A proline sits where a strand of the target gives way to a loop, its flat, nonpolar ring flanked by valine, alanine and leucine. The target is a putative formyl transferase, C-terminal-like, from unclassified viruses, and the sequence may cover just one domain of it.

Target: MDNQLIELLKDNSPENFENIANELLNNYDLSIEQQLYKICEVEFYLKCNEHPDPYVHCDADQLTVGKWYFHKRGGTYKGGTFKCLDCTFAENAHGGILIRSVVTPTGVLIEGPCNTVNEILKVCNYASIRDFVAAEGIDIIGNKLTLVPALPRRDDVFSSKRVGLNPATDINYADSPYRYITNLKIKKERKNIIAGLIKNHGFSEIDAKKLIYNK

Starting design, a helical minibinder of 68 residues: SEREIYSIAQALIRELAERIYRAMEEGNSEEAEKMREFLQKFQRDLVKGRGEDLWSAAVELARFLAEN

Predicted starting complex, target first:
């Protein structure tokens, strides 16, 4: 019998990204060493025949749905400022949901995927991703790092283009609105957040700028 | 199994959440807060529990829902 979250994560349709994002941002908490964090920024990466997104890692570990995938290069976990964590999704495809930002149990924004991984390692008391994975495994359920059902928050979920993608590779995928946020204190590429509010959520330019810069 | 118990717990949390939001919509904020506090306790039990403890937490939530 599969977990309801795992069943949702099997969906390989891009039309369902917003639904998955709403679940992760509003209906789950990220438990890190039994401390309840809120995921507030995610990005979707899906590559299959019908969705040939060139920005997808295509690591073999992305083929198993409902796992943690810490980003690798040449079979080795990325270090330094390049540390990133996906929740894998999409059956029969390379799918990763990058966790970019979280909010601590006391309401402090941890912005950025490397900072998020560093928080996980610090709170769980591991020196490296390798040590964490060796000791704790990569299951997203029943792990020291686990997604747990929460009281639905009903927060608005806003979309924008993903961070840092070189449009020369593929402008259509670089511009796709696969970044989802519920915390407007996020500073990274705010002009793209403003553009997303206008294009995807019906804001005027004036109202979008007021929302972002006045709070 | 733990996956099975966790899936049952998820469904029960969603039912409790629906009751919380209904109570809030009806102006029963005191009742909503009691259920919210129970949910918070349940989440802590869920993340701390393994095997038998996890099942006990799910049973406690199910009993709470049946009584309310």
């Amino acid at each position: 019998m599969d977990n309801q979250l795992i069943e949702l994560l099997k969906d390989n349709s891009p039309e369902n990204f917003e639904n998955i994002a709403n679940e992760l941002l509003n209906n789950y908490d990220l438990s890190i060493e039994q401390q309840l964090y809120k995921i507030c920024e995610v990005e979707f990466y899906l590559k299959c025949n019908e969705h040939p997104d060139p920005y997808v890692h295509c690591d073999a570990d992305q083929l198993t749905v409902g796992k943690w995938y810490f980003h690798k290069r040449g079979g080795t976990y990325k270090g330094g400022t390049f540390k990133c964590l996906d929740c894998t999704f999409a059956e029969n495809a390379h799918g990763g949901i990058l966790i970019r930002s979280v909010v601590t149990p006391t309401g402090v924004l941890i912005e950025g995927p490397c900072n998020t991984v560093n928080e996980i390692l610090k709170v769980c008391n591991y020196a490296s991703i390798r040590d964490f994975v060796a000791a704790e495994g990569i299951d997203i359920i029943g792990n020291k790092l686990t997604l747990v059902p929460a009281l639905p928050r009903r927060d608005d979920v806003f979309s924008s283009k993903r961070v840092g993608l070189n449009p020369a590779t593929d402008i259509n995928y670089a511009d796709s609105p696969y970044r989802y946020i519920t915390n407007l204190k996020i500073k990274k590429e705010r002009k793209n957040i403003i553009a997303g509010l206008i294009k995807n959520h019906g804001f005027s330019e004036i109202d979008a700028k007021k929302l972002i810069y006045n709070k | 199994s733990e996956r099975e118990i966790y899936s049952i717990a998820q469904a029960l949390i969603r039912e409790l959440a629906e009751r919380i939001y209904r109570a809030m919509e009806e102006g029963n904020s005191e009742e909503a807060e009691k259920m919210r506090e129970f949910l918070q306790k349940f989440q802590r039990d869920l993340v701390k529990g393994r095997g038998e403890d996890l099942w006990s937490a799910a049973v406690e939530l199910a009993r709470f829902l049946a009584e309310n």

Every structure and outcome here comes from a model, and none has been checked in the lab. Each round mutates the binder and compares the result with the template, the best design so far. The first template is the starting design, which has no reliable predicted position on the target.

Problem: Could Q to N at position 10 weaken the interaction with the target?

Solution: Yes, it is predicted to. The mutation shortens an amide side chain in the binder's first helix by one carbon. Neither version docks convincingly, so contacts cannot explain the loss. The template stays.

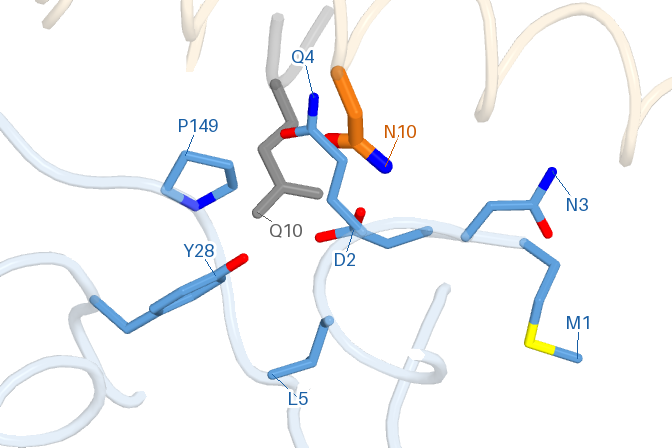
Q to N at position 10 near target Q4, Y28 and P149, with the old side chain gray, the new one orange and target residues blue. The close-ups each come from a single predicted structure, whose polar contacts are dashed; the text counts only contacts that most of the models share.

Problem: What consequence do R to W at position 3 and L to F at position 39 have for binding?

Solution: Predicted binding becomes stronger, and this pair becomes the template. The binder now settles into a definite position. W3, in the first helix, lies against target I6, I140 and I141, while F39, in the second, rests on target A150 and L151. Broad aromatic rings plausibly suit these greasy patches, though neither mutation can be credited alone.

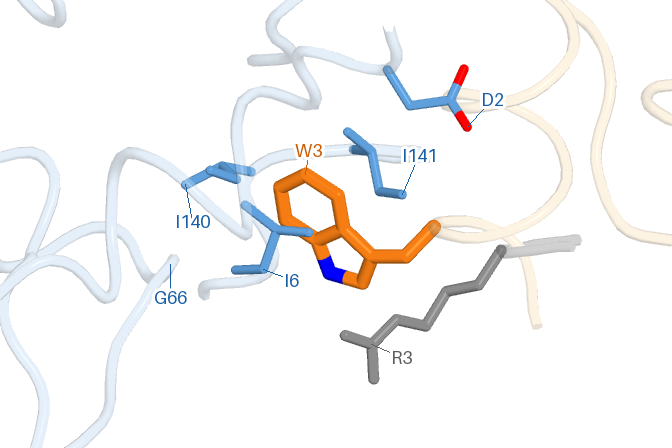
R to W at position 3, with target I6, I140 and I141.

Problem: Quick sanity check on Y to Q at position 6 with F to L at position 39: gain, loss, or wash?

Solution: A predicted loss, so the template holds. Binder Y6 covers target I141 and P149, and F39 covers A150 and L151. With both rings gone, the binder no longer docks reliably, perhaps because too much nonpolar contact disappears at once.

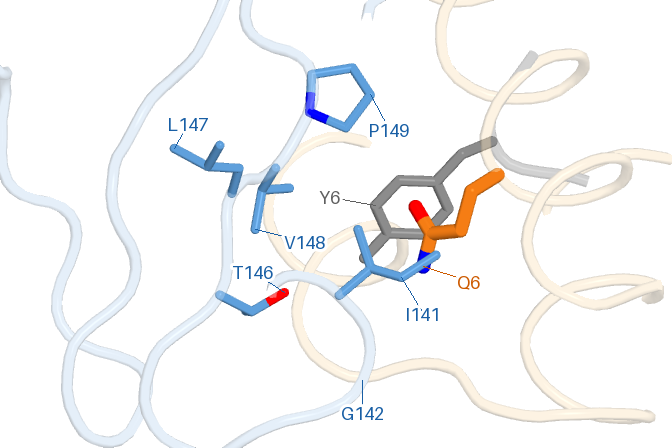
Y to Q at position 6, overlaid on the template's pose, with target I141 and P149.

Problem: Relative to the template, would E to W at position 18 and R to L at position 36 be expected to raise or lower binding?

Solution: Lower it, most likely by a lot, and both are dropped. Binder E18 has no lasting contact with the target, and R36 only grazes target L151, yet the variant's placement becomes uncertain. Such sparse contacts do not explain so large a loss.

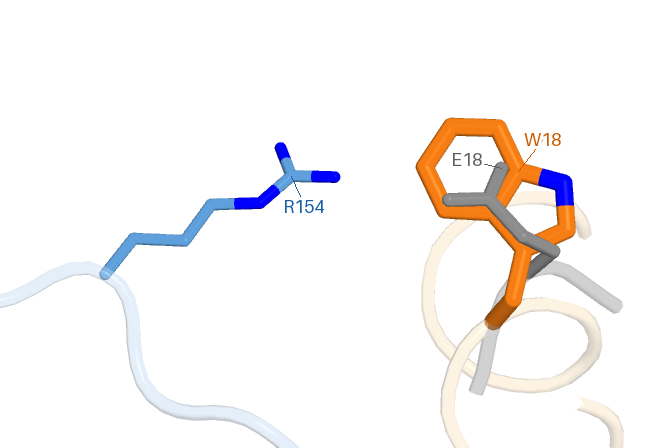
E to W at position 18, overlaid on the template's pose, with target R154.

Problem: Could I to R at position 13 and Q to R at position 43 weaken the interaction?

Solution: Yes, the model expects a severe weakening, and the template is unchanged. Binder I13 nestles against target P149 and L151. Binder Q43 touches target L36 and hydrogen bonds to D29 and the backbone of P149. The variant has no dependable binding position. Putting a charge on the nonpolar patch under position 13 is a plausible cause, but this round cannot separate the mutations.

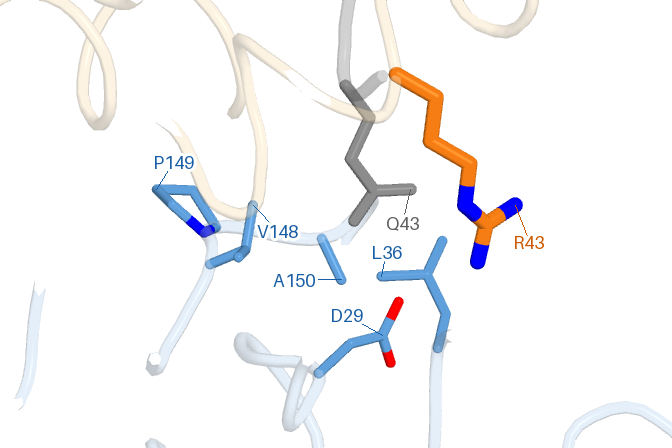
Q to R at position 43, overlaid on the template's pose, with target D29, L36 and P149.

Problem: What do Y to F at position 21 and Q to N at position 43 do to binding?

Solution: Predicted binding becomes much weaker, and the pair is set aside. Binder Y21 leans on target R154 and hydrogen bonds to the backbone of P152. Phenylalanine lacks its hydroxyl, and N43 may be too short to reach target D29 and P149. Either could account for the loss of a clear docking position.

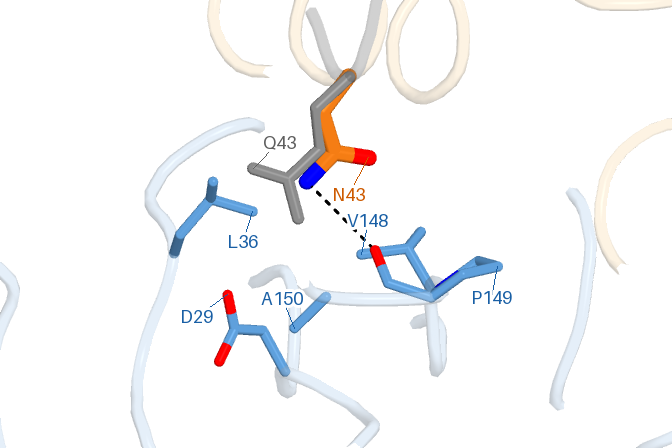
Q to N at position 43, with target D29, L36 and P149.

Problem: Is Q to L at position 43 a gain, a loss, or a wash?

Solution: A large predicted loss, so the template keeps Q43. This mutation alone is enough to leave the binder without a settled position. Leucine could in principle touch target L36, but its side chain cannot hydrogen bond to D29 or the P149 backbone, which suggests that those polar links matter.

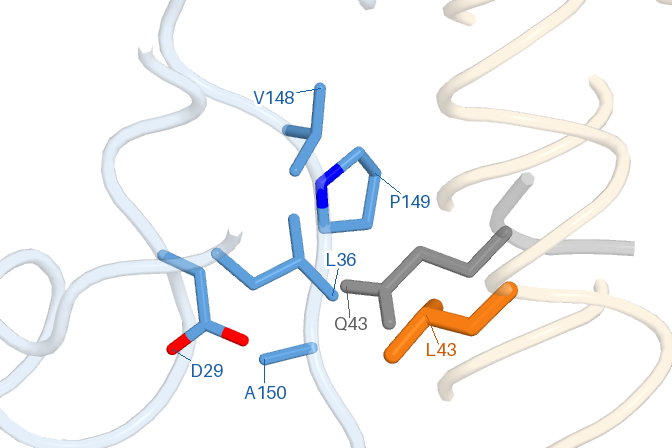
Q to L at position 43, with target D29, L36 and P149.

Problem: Would W to Q at position 3 and Y to K at position 6 be expected to raise or lower binding?

Solution: Lower it sharply, by prediction, and the template stands. Binder W3 and Y6 both touch target I141, with W3 extending to I6 and I140, and Y6 to P149. Two flexible polar side chains probably cover that surface less well, and the model can no longer place the binder with confidence.

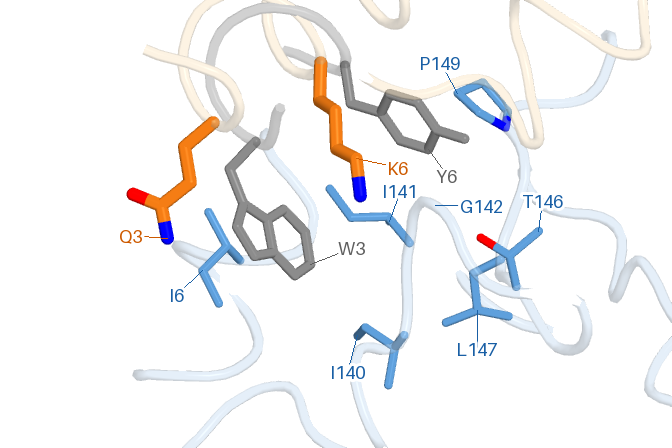
Y to K at position 6 and W to Q at position 3, overlaid on the template's pose, with target I6, I140, I141 and P149.

Problem: Could W to H at position 3 and A to F at position 17 weaken the interaction?

Solution: Yes, a steep drop is predicted, and neither is kept. Histidine offers the target's isoleucines a smaller, more polar ring. Binder A17 sits directly against target P152, where phenylalanine may not fit. The docking becomes unreliable, and either mutation could be responsible.

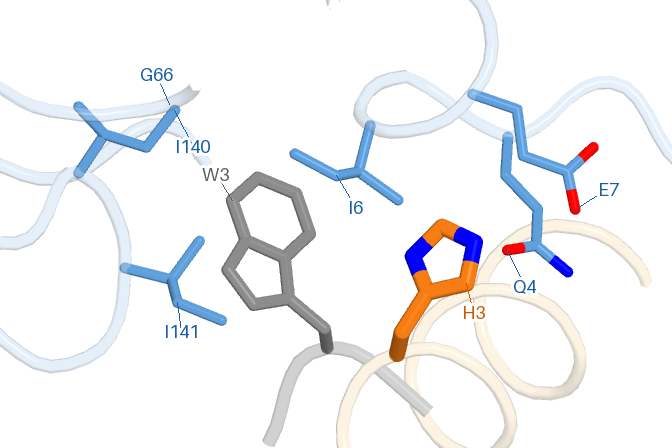
W to H at position 3, overlaid on the template's pose, with target I6, I140 and I141.

Problem: What consequence do Y to S at position 6 and Q to E at position 43 have?

Solution: Modelled binding becomes far weaker, leaving the template as it is. No convincing complex forms. Serine is probably too small to span target I141 and P149 as Y6 does. Glutamate keeps the length of Q43 but loses its hydrogen bond donor and would bring a negative charge toward target D29.

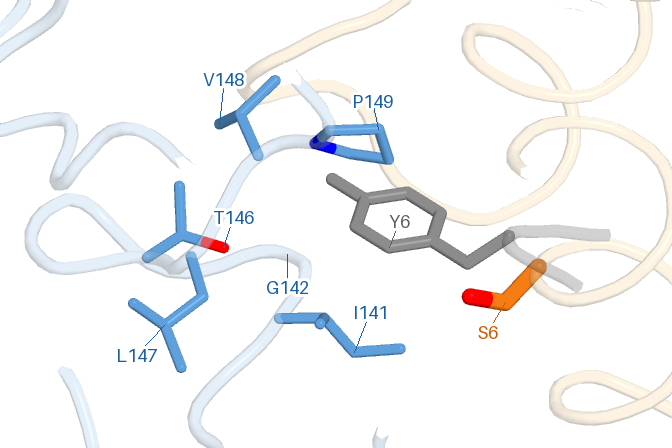
Y to S at position 6, overlaid on the template's pose, with target I141 and P149.

Problem: Quick check on Y to K at position 6 with Q to V at position 10: gain, loss, or wash?

Solution: A predicted gain, and the new template. Binder Q10 gives up hydrogen bonds to target E23 and Y28, and V10 sits against P149 instead. K6 only brushes target M1 and G142, leaving the I141 and P149 surface that Y6 covered.

The whole binder shifts. Its R14 gains contact with target Q4 and a hydrogen bond to Y28, and its Y21 meets P152. Meanwhile W3 leaves target I6 and I140, and binder R50 leaves G142. Valine may take over tyrosine's job of covering P149, though the gain belongs to the pair.

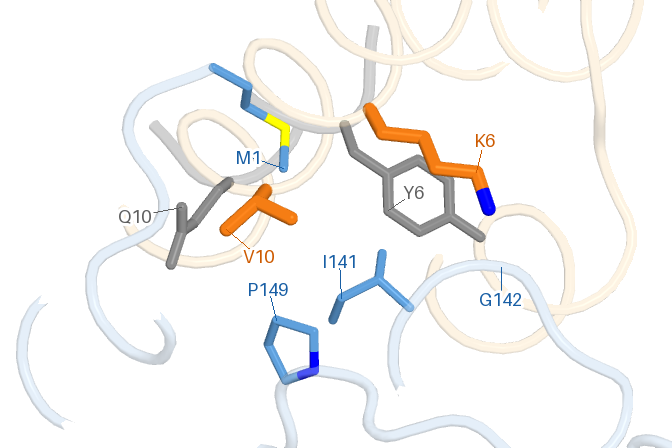
Q to V at position 10 and Y to K at position 6, with the old binder overlaid on the new pose, near target M1, I141, G142 and P149.

Problem: Relative to the template, would K to L at position 6 and F to W at position 39 raise or lower binding?

Solution: Neither; predicted binding is about the same, so the template remains. Binder L6 reaches target Y28, I141 and P149, and W39 covers A150 and L151 as F39 does. The binder shifts again, bringing W3 onto target L5, I6 and I140, but R14 loses Q4 and Y28, and Y21 loses its close fit against P152. The gains and losses appear to cancel.

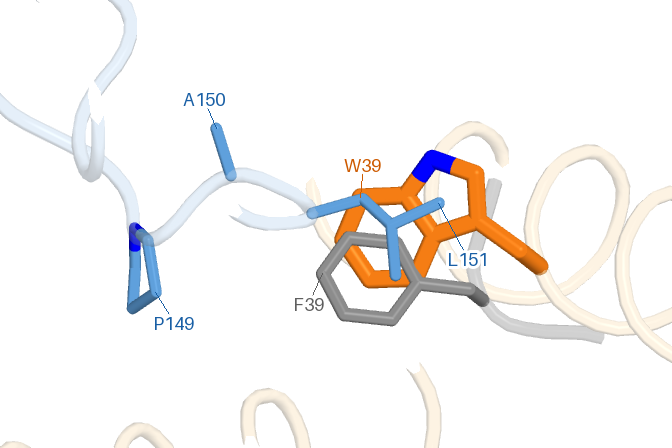
F to W at position 39, with target P149, A150 and L151.

Problem: Could Y to Q at position 21 weaken the interaction?

Solution: Yes, it likely does in the model, and Y21 stays. The binder's tyrosine spreads across target L151, P152 and R154 and hydrogen bonds to the P152 backbone. Glutamine makes only glancing contact with P152 and R154, apparently too little to replace the ring here.

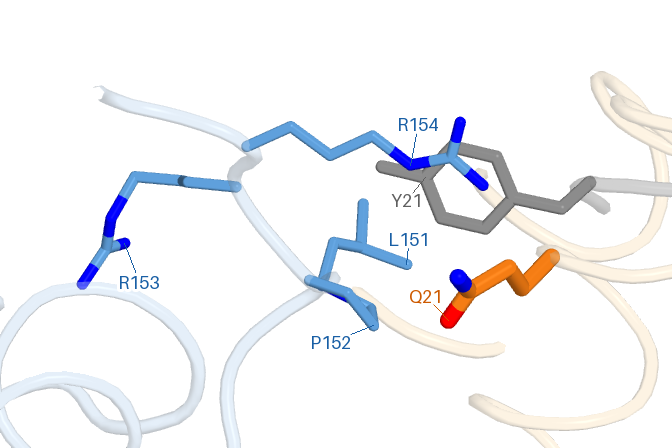
Y to Q at position 21, with target L151, P152 and R154.

Problem: What do I to E at position 20 and K to N at position 48 do to binding?

Solution: Predicted binding falls a long way, and both are discarded. Binder I20 rests on target L151 and K48 on Q34, whereas the variant finds no trustworthy position. A carboxylate is a poor partner for leucine, making E20 a likely culprit, although the shorter N48 may contribute.

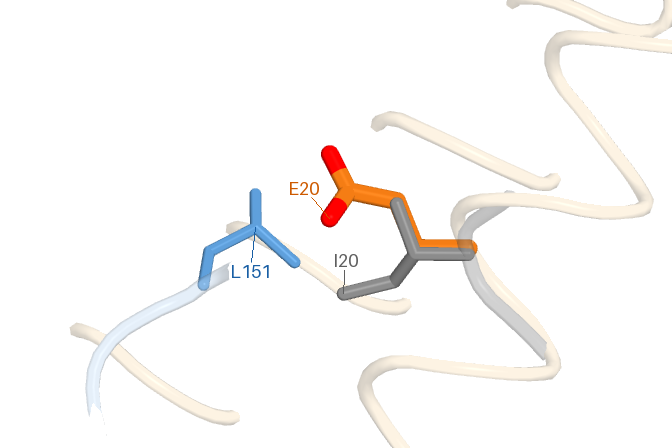
I to E at position 20, overlaid on the template's pose, with target L151.

Problem: Is A to D at position 11 a gain, a loss, or a wash?

Solution: A predicted gain, and D11 joins the template. Binder A11 has no consistent contact, but aspartate reaches target N3 and Q4 and hydrogen bonds to the Q4 backbone. That lies at the start of a helix, where free backbone NH groups often welcome a carboxylate. Binder K6, S7 and V10 also gain contact with target G142, N3 and I141, respectively, while R14 gives up its hydrogen bonds to Q4 and Y28.

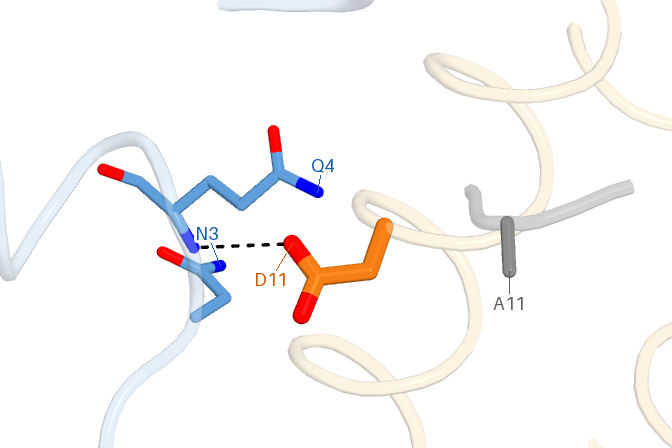
A to D at position 11, with target N3 and Q4.

Problem: Would I to L at position 13 and Q to R at position 43 be expected to raise or lower binding?

Solution: Raise it, according to the model, and both carry forward. Binder L13 keeps isoleucine's contact with target P149. R43 keeps glutamine's hydrogen bond to the P149 backbone, adds a salt bridge with D29 and lies along V148. Binder V10 and A17 lose touch with target I141 and L151, respectively.

The salt bridge is an attractive explanation, though R43 is not tested alone. Its earlier pairing with R13, on a different template, now points more toward position 13 as the trouble in that round.

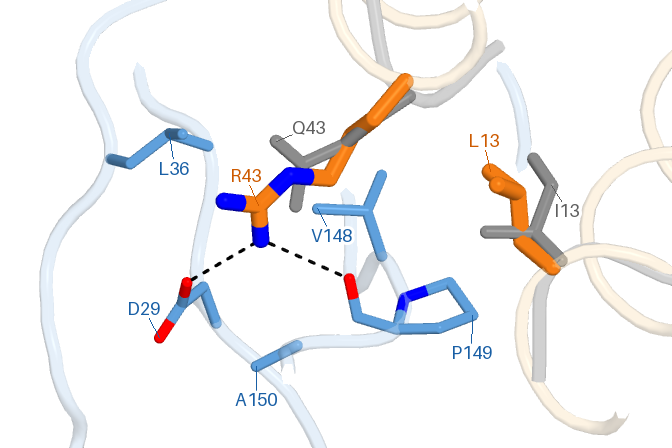
Q to R at position 43 and I to L at position 13, with target D29, V148 and P149.

Problem: Could Y to Q at position 21 and E to D at position 25 weaken the interaction?

Solution: Unlikely; predicted binding stays similar, and the template is retained. Binder Q21 touches target P152 and R154, as Y21 does in this template. D25 forms a salt bridge with R154, where E25 has no regular partner. That may offset the cost seen with Q21 alone, although the template has also changed since then.

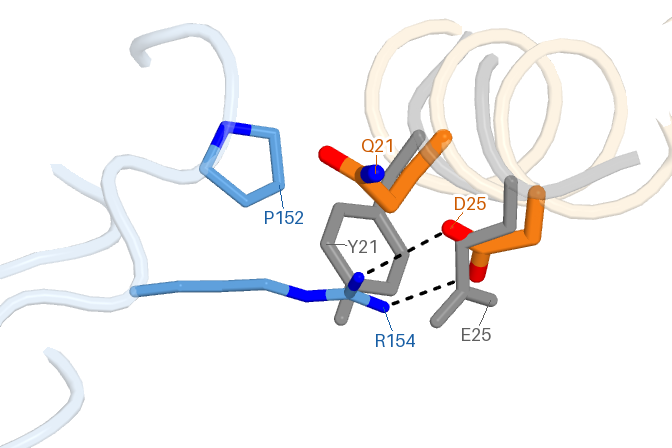
Y to Q at position 21 and E to D at position 25, with target P152 and R154.

The best design overall carries W3, K6, V10, D11, L13, F39 and R43. Its predicted binding is far better than that of the starting design, and its interface is modelled with confidence.

Final design: SEWEIKSIAVDLLRELAERIYRAMEEGNSEEAEKMREFFQKFRRDLVKGRGEDLWSAAVELARFLAEN

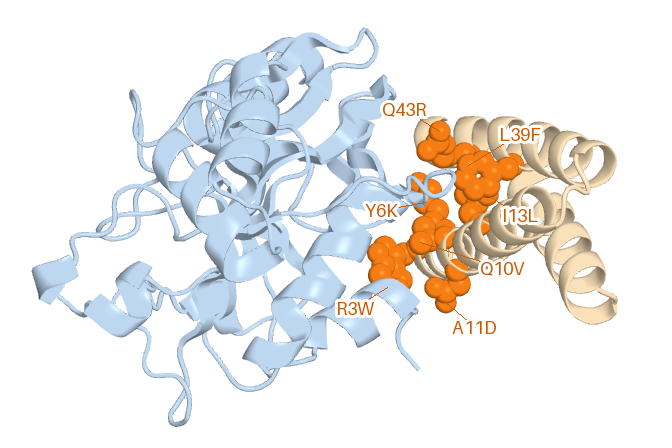
The final complex, with the target pale blue, the binder pale orange and side chains that differ from the start as orange spheres.

Against this target, the predictions favor nonpolar cover for the stretch from V148 to P152. Binder V10 and L13 meet P149, A17 and Y21 meet P152, I20 and F39 meet L151, and L46 and V47 meet V148. An aromatic ring suits position 39, and tyrosine is the safer choice at 21. W3 arrives with the first clear docking but is not among the final contacts, and position 6 can do without its ring when paired with V10.

Around that core, the predictions favor well-placed polar partners: a long hydrogen bond donor at 43, best of all arginine, for target D29 and the P149 backbone; aspartate at 11 for the Q4 backbone; and R14, which ends up in a salt bridge with target E23. They argue against leucine at 43 and, less directly because these come from paired mutations, against a short or acidic side chain there, charges at 13 or 20, and bulk at 17.